Side-chain changes in a nanobody against a Chloroflexota SCP2 domain

The binder covers a largely helical surface of an SCP2 sterol-binding domain-containing protein from Chloroflexota, together with adjoining loops. All structures and effects described here come from computer prediction, and none has been confirmed by experiment.

Target sequence: MPTIKQLFEWMPQYANEAAIQGVTKTIQFNVTGDDEGQYYIQVADGKVDTGEGAIENPDATITTPADVWLQITSGQLNGAVAYMTGKFKATGDLTVLMAMQNWFNMPGG

Starting nanobody sequence: QVQLQESGGGLVQAGGSLRLSCAASERLSSIYFVGWFRQAPGREREFLAQILVERGITYYAESVKDRTTISRDNAKNTVYLEMNNLNADDTGIYFCAAISRSQRGLFEPYKYWGQGTQVTVSS

Co-folded model of the target and the binder:
């Protein structure tokens, strides 16, 4: 499994260009544990940008341990169960969580 | 259309154990996750455990992880829940549920539900 830093560094390379057309959304991540820090995803103008740091007025904010988020993104842990059991927190536009998975071409597929 | 049937409920003494079965109408290979939930009287449904059927990877609610095991038997199309050291707070209706492999997405809710089996723990 990648590290959190690697995940965010690689995400733009896996952008699904068709799926992100017309999308203008930002997601703030507050990661705890390994690679602890703030990261963002910004989808706009047919492109995905990611980086470290805080972004103003995100559409959604996700606070998660690194290992939890990597387990969700690898399909090892159902994300709805993780949210329901309090393994990560999300505020703002929670429909963005459902949409985000469509923005990327998943490796191994 | 995944149909699920729980069995193995009933009356159990405090300190005892339970073993519930969840029989699936389809081969387990067509199922992504199976989970167990329970609902005590007057309370909301509570997640207990889930299993990623293909790989056998398990996940447990923190409140029960020390005394709970979820497992599968692909030959019998059955998923099991074992729970030890029962107490009165474990009384309730226990449900198994599934996410089919035909459902897409990392955040899909459990769609297919059994009718539930009653577990009553004598105090």
């Amino acid at each position: 499994m990648p590290t959190i830093k690697q995940l965010f560094e690689w995400m733009p390379q896996y952008a699904n260009e068709a799926a992100i057309q017309g999308v203008t959304k930002t997601i703030q991540f507050n990661v705890t544990g390994d690679d602890e820090g703030q990261y963002y995803i910004q989808v706009a103008d047919g492109k995905v940008d990611t980086g470290e740091g805080a972004i103003e007025n995100p559409d959604a904010t996700i606070t998660t341990p690194a290992d939890v988020w990597l387990q969700i993104t690898s399909g090892q842990l159902n994300g709805a169960v993780a949210y329901m059991t309090g393994k990560f927190k999300a505020t703002g536009d929670l429909t963005v969580l459902m949409a985000m998975q469509n923005w990327f071409n998943m490796p191994g597929g | 259309q995944v149909q699920l049937q729980e069995s193995g409920g009933g009356l159990v003494q405090a300190g005892g154990s339970l073993r519930l079965s969840c029989a699936a109408s389809e081969r387990l290979s067509s199922i992504y996750f199976v989970g167990w939930f329970r609902q005590a009287p007057g309370r909301e449904r509570e997640f207990l455990a889930q299993i990623l059927v293909e790989r056998g990877i398990t996940y447990y609610a923190e409140s029960v992880k020390d005394r709970t095991t979820i497992s599968r038997d692909n030959a019998k199309n059955t998923v099991y829940l074992e729970m030890n050291n029962l107490n009165a707070d474990d009384t309730g209706i226990y449900f198994c549920a599934a996410i089919s492999r035909s459902q897409r997405g990392l955040f899909e809710p459990y769609k297919y539900w059994g009718q539930g089996t009653q577990v009553t723990v004598s105090s």

Numbering is sequential along each chain and follows no antibody scheme. Changes are always in the binder, and each mutant is compared with the parent sequence, the best design up to that point.

The first mutant combines Q50F in CDR2 with Y110V in CDR3. Q50 grazes target Q76, L77, N78 and V81, while Y110 rests on target V81. With these changes, binding is expected to fall sharply, and no reliable pose emerges. Phenylalanine may crowd the interface, or valine may be too short to reach its partner.

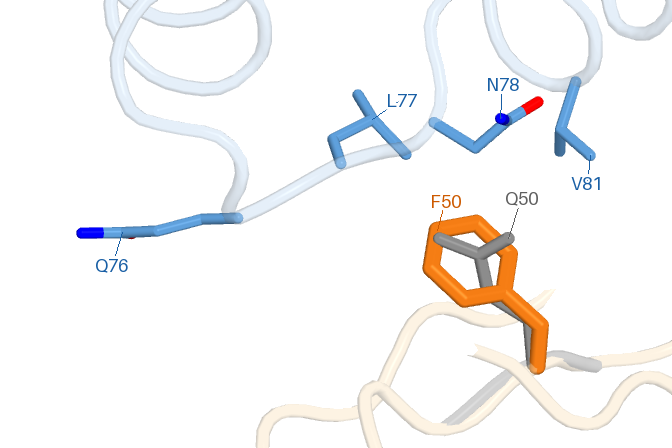
Q50F is overlaid on the parent pose near target Q76, L77, N78 and V81, with the old side chain gray, the new one orange and target residues blue. The close-ups each come from a single predicted structure, whose polar contacts are dashed; the discussion ignores those that don't recur across predictions.

Q50S is next paired with F107N in CDR3, where the phenylalanine lies against target W69, I72, G79, F88 and L97. If both are applied, predicted binding drops steeply, without a dependable pose. A small polar amide probably suits this hydrophobic pocket poorly, although Q50S may contribute.

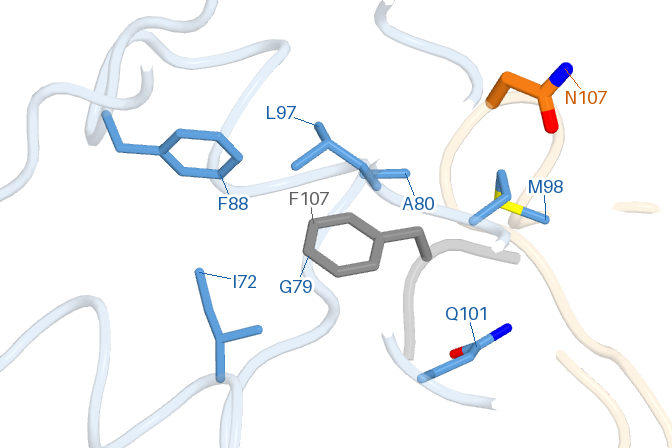
F107N is overlaid on the parent pose near target I72, G79, F88 and L97.

Y59D alters a CDR2 tyrosine that contacts target L77, V81 and K87 and hydrogen-bonds to T85. Its companion, E108W, alters a CDR3 residue whose backbone bonds to target N78. Incorporating them is predicted to reduce affinity greatly, and the binder cannot be placed with confidence. Losing the tyrosine ring or adding a bulky indole could each be responsible.

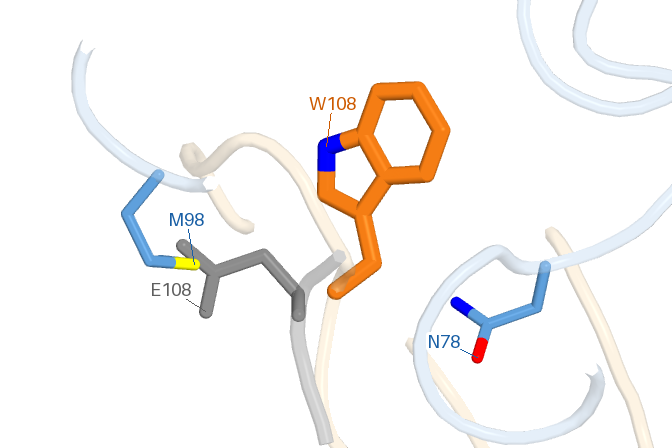
E108W is overlaid on the parent pose beside target N78 and M98.

L106F and E108A both lie in CDR3. L106 touches target I72 and T73, and its backbone bonds to G79 and Q101, while E108 bonds to target N78. The pair strengthens predicted binding and becomes the parent sequence. F106 keeps the leucine's contacts and adds target M106, although binder F107 loses target I72. A108 retains the backbone bond, which needs no glutamate side chain. The larger ring may help, but its effect is not isolated.

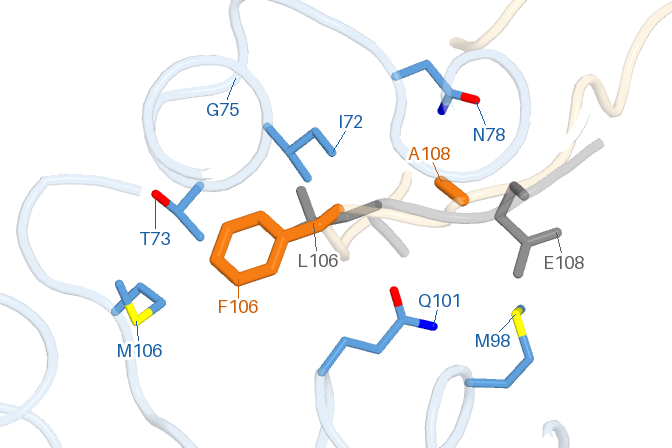
L106F and E108A are shown near target I72, T73, N78 and M106.

F33L changes a CDR1 ring lying on target Q76, L77 and N78, and Y59I changes the tyrosine bonded to target T85. In this mutant, binding is expected to decrease greatly, and the pose is uncertain. Both replacements are hydrophobic, so the loss may reflect a need for flat rings or for the tyrosine hydroxyl.

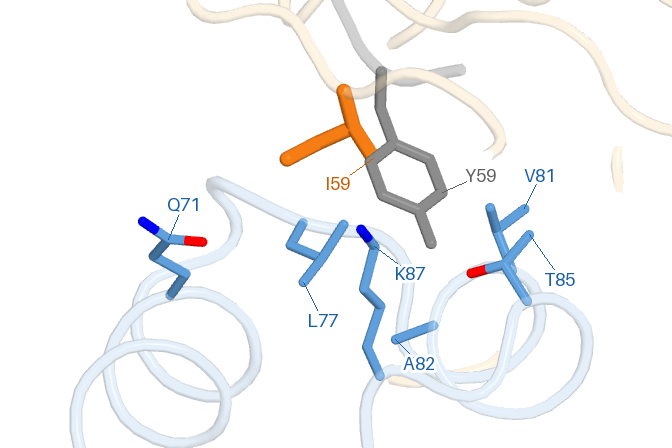
Y59I is shown near target L77, V81, T85 and K87.

F106N and F107V replace neighboring rings, the first against target I72, T73 and M106, the second against target W69, G79, F88, L97, M98 and Q101. If they are applied, modelled binding goes far down, with no trustworthy pose. The smaller side chains probably leave much of this nonpolar surface uncovered.

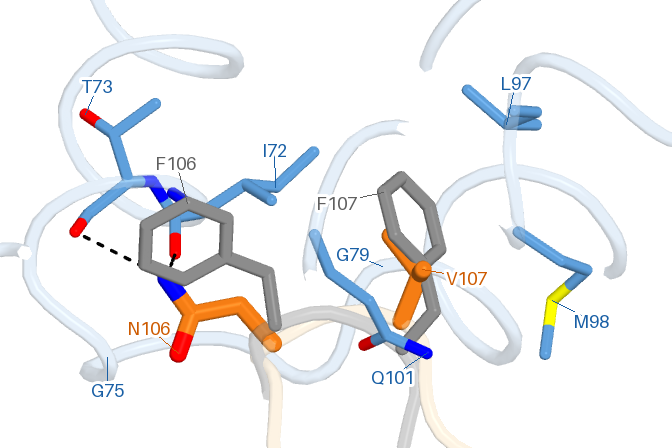
F106N and F107V are shown near target I72, T73, L97 and M98.

I57F enlarges a CDR2 residue touching target Q76, while F107Y adds a hydroxyl to the ring beside target W69 and L97. Incorporating both is predicted to reduce affinity severely, and no convincing complex forms. The hydroxyl may be buried without a partner, or the new ring at 57 may not fit.

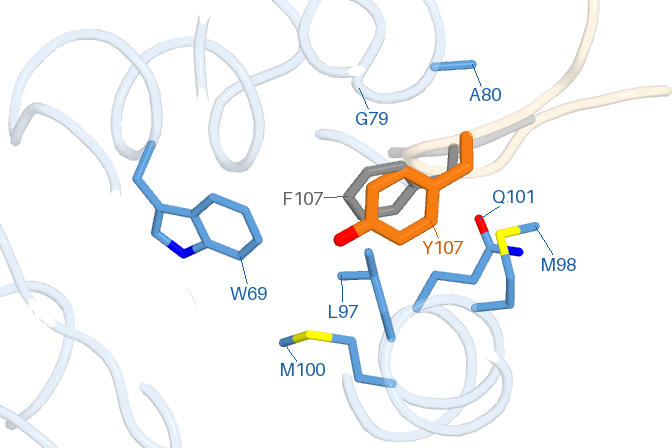
F107Y is shown near target W69, L97, M98 and M100.

F106W and F107W enlarge the rings that meet target I72 and T73 and the W69 pocket, respectively. Together they greatly strengthen predicted binding and are carried forward. W106 now packs against target M100, Q101, G108 and G109 and gains a backbone bond to G108, though it leaves target M106. W107 keeps the pocket contacts and bonds to the backbone of target L97. Binder E62 also forms a salt bridge with target K87. Broader coverage by the indoles plausibly explains the gain, without establishing either one's share.

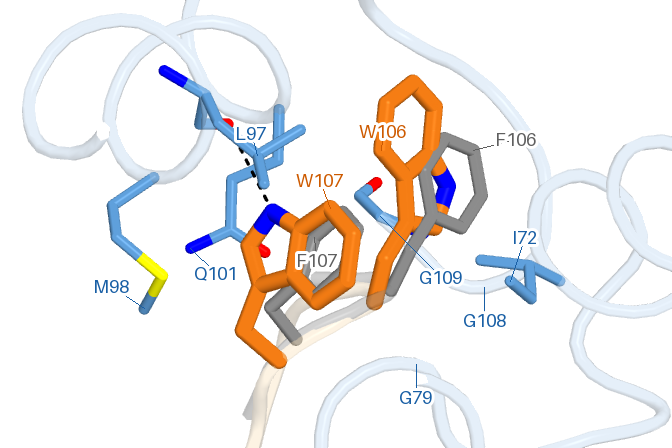
F106W and F107W are shown near target I72, L97, Q101, G108 and G109.

Y59H changes the tyrosine on target L77, V81, T85 and K87, and W106L changes the indole spanning target I72 to G109. With both in place, binding is expected to decrease steeply, and the pose is unresolved. Leucine at 106 supported a pose in the starting design, so the shorter, more polar histidine may compound the loss of indole surface.

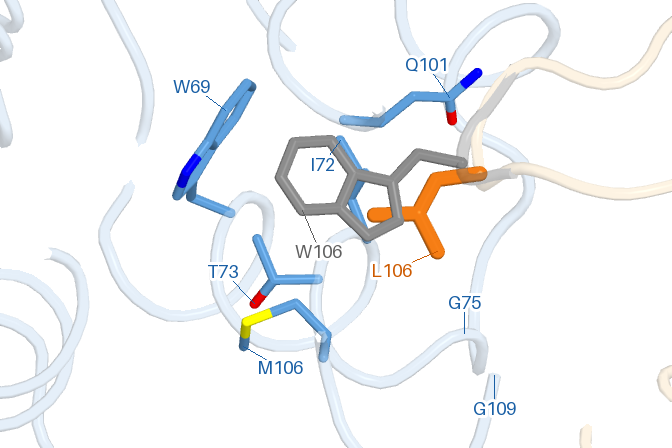
W106L is shown near target I72, T73, Q101 and G109.

Q50E alters the glutamine skimming target Q76, L77, N78 and V81, and Y110G alters the ring on V81. If these are applied, predicted binding falls heavily, with no reliable placement. A partly buried charge could be costly, as could exchanging a packed ring for flexible glycine.

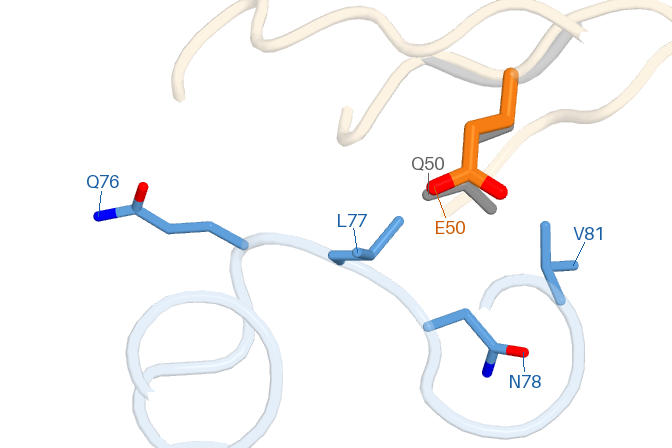
Q50E is overlaid on the parent pose near target Q76, L77, N78 and V81.

Q50N and Y59T shorten two CDR2 residues that both border target L77 and V81. Incorporating them is predicted to reduce affinity greatly. N50 only brushes target N78 and V81, and T59 retains just target L77, losing the T85 bond. Binder F33 loses target Q76, and the E62 salt bridge disappears. Threonine apparently cannot reach far enough to substitute for tyrosine.

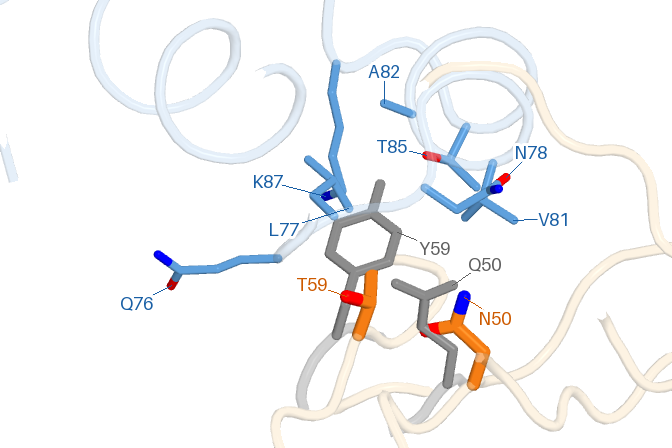
Y59T and Q50N are shown near target L77, N78, V81, T85 and K87.

Y32F, G105A, W107F and A108G come together. Y32 in CDR1 bonds to the backbone of target G75, G105 in CDR3 grazes target Q101, G108 and G109, W107 fills the pocket, and A108 bonds to target N78. The combination weakens predicted binding by a large margin. F32 trades its hydrogen bond for packing on target G108, and F107 loses the bond to target L97. However, binder positions 105 and 108 both bond to target N78, and binder R104 and W106 gain contacts. The contacts do not explain so large a decline; moving a glycine may disturb the loop's conformational preferences.

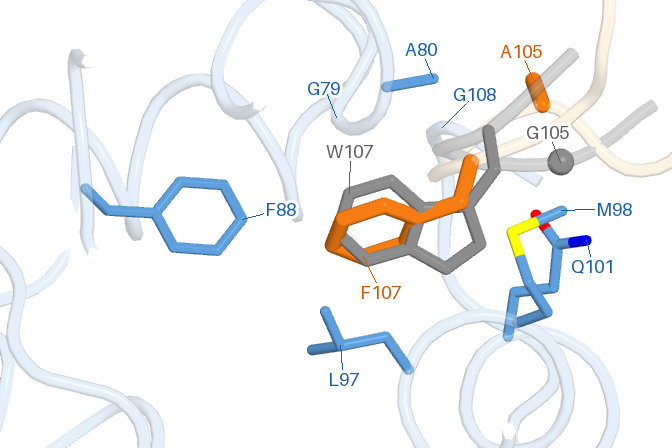
W107F and G105A are shown near target F88, L97, Q101 and G108.

Q50T and A108H change residues adjoining target N78, the first through light contact and the second through a backbone bond. For this mutant, binding is expected to decrease sharply, and no dependable pose appears. Branching at 50 or bulk at 108 may crowd this stretch of the target.

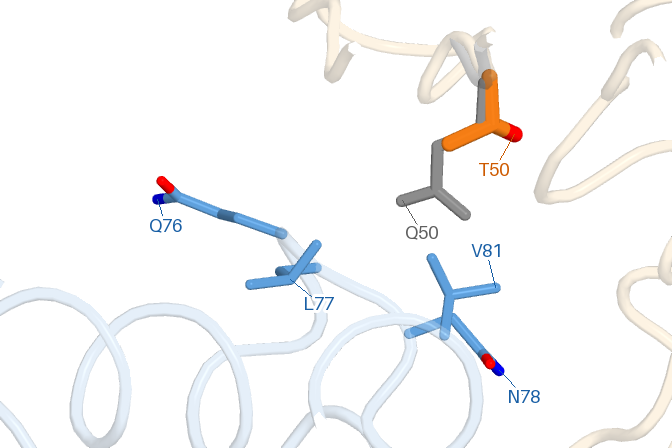
Q50T is overlaid on the parent pose near target Q76, L77, N78 and V81.

Another mutant carries Y32R, E54S, W107F and Y110F. Y32 bonds to target G75, E54 in CDR2 has no persistent contact, W107 occupies the pocket, and Y110 lies on target V81. If all four are applied, predicted binding goes up, and they enter the parent sequence. R32 merely brushes target G108, S54 remains free, F107 keeps the pocket packing without the L97 bond, and F110 stays on target V81. These contacts leave the gain unexplained, but suggest that the lost hydrogen bonds and the hydroxyl at 110 are dispensable.

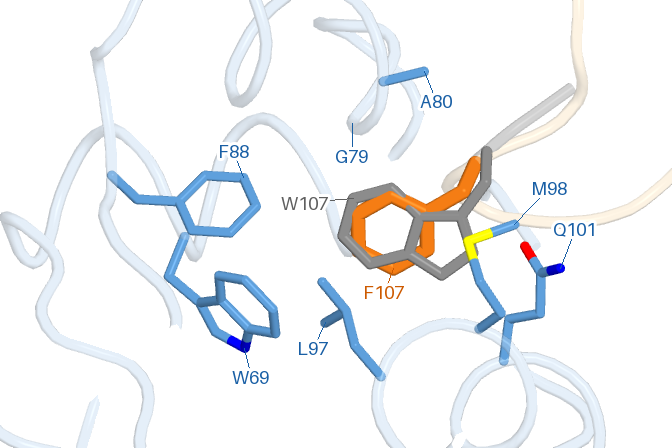
W107F is shown near target W69, F88, L97, M98 and Q101.

I57V trims the residue on target Q76, and G105Y replaces the glycine near target Q101, G108 and G109. Incorporating them is predicted to reduce affinity greatly. V57 loses steady contact. Y105 bonds to the backbones of target T73 and P107 and packs on G75, G108 and G109, while binder W106 loses those last two and gains a T73 bond. Despite further new contacts from binder R104 and F107, the tyrosine may compete with the indole or strain a turn suited to glycine.

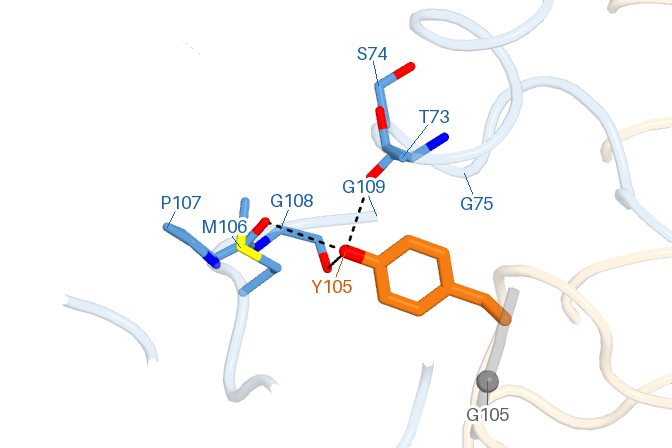
G105Y is shown near target T73, G75, P107, G108 and G109.

W106Y changes the indole touching target I72, T73, M100, Q101, M106, G108 and G109, and A108P changes the alanine bonded to target N78. The pair weakens predicted binding, so the parent sequence stands. Both positions keep their backbone bonds, P108 adds packing on target N78, and binder F107 gains target A80. Y106, however, packs only on target I72, T73 and Q101. Its shorter reach is a likely cause, though proline may also constrain the loop.

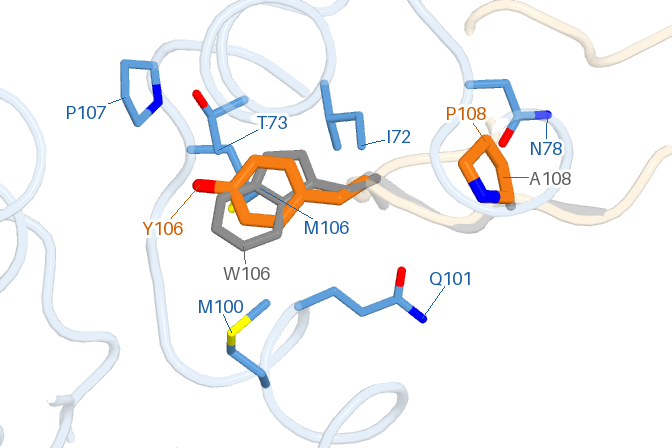
W106Y and A108P are shown near target I72, T73, N78, M100 and M106.

The best design overall carries Y32R, E54S, L106W, E108A and Y110F, with position 107 back at phenylalanine. It has a confidently modelled interface and is predicted to bind far better than the starting nanobody.

Final sequence: QVQLQESGGGLVQAGGSLRLSCAASERLSSIRFVGWFRQAPGREREFLAQILVSRGITYYAESVKDRTTISRDNAKNTVYLEMNNLNADDTGIYFCAAISRSQRGWFAPFKYWGQGTQVTVSS

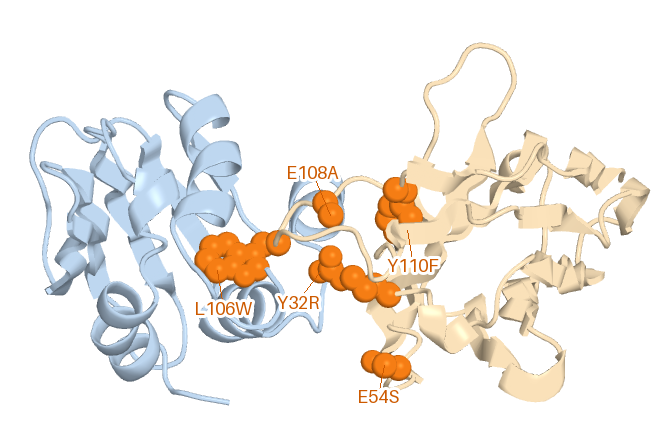
The final complex shows the target in pale blue, the binder in pale orange and side chains differing from the start as orange spheres.

The predictions favor an aromatic pair in CDR3: tryptophan at binder position 106, reaching from target I72 and T73 to the C-terminal residues, and phenylalanine or tryptophan at 107 in the pocket of target W69, F88 and L97. Backbone bonds to target G79, Q101 and N78 hold this loop, with glycine preferred at binder 105 and alanine at 108. Along the target stretch from Q76 to K87, they favor binder Y59 with its bond to T85, rings at 33, 47 and 110, and the original Q50 and I57.

The predictions argue against small or polar residues at binder 107, bulk at 105 or 108, small residues at 110, and the replacements tried for Q50 and Y59. Every mutant carries several changes, so these preferences remain inferences from combinations.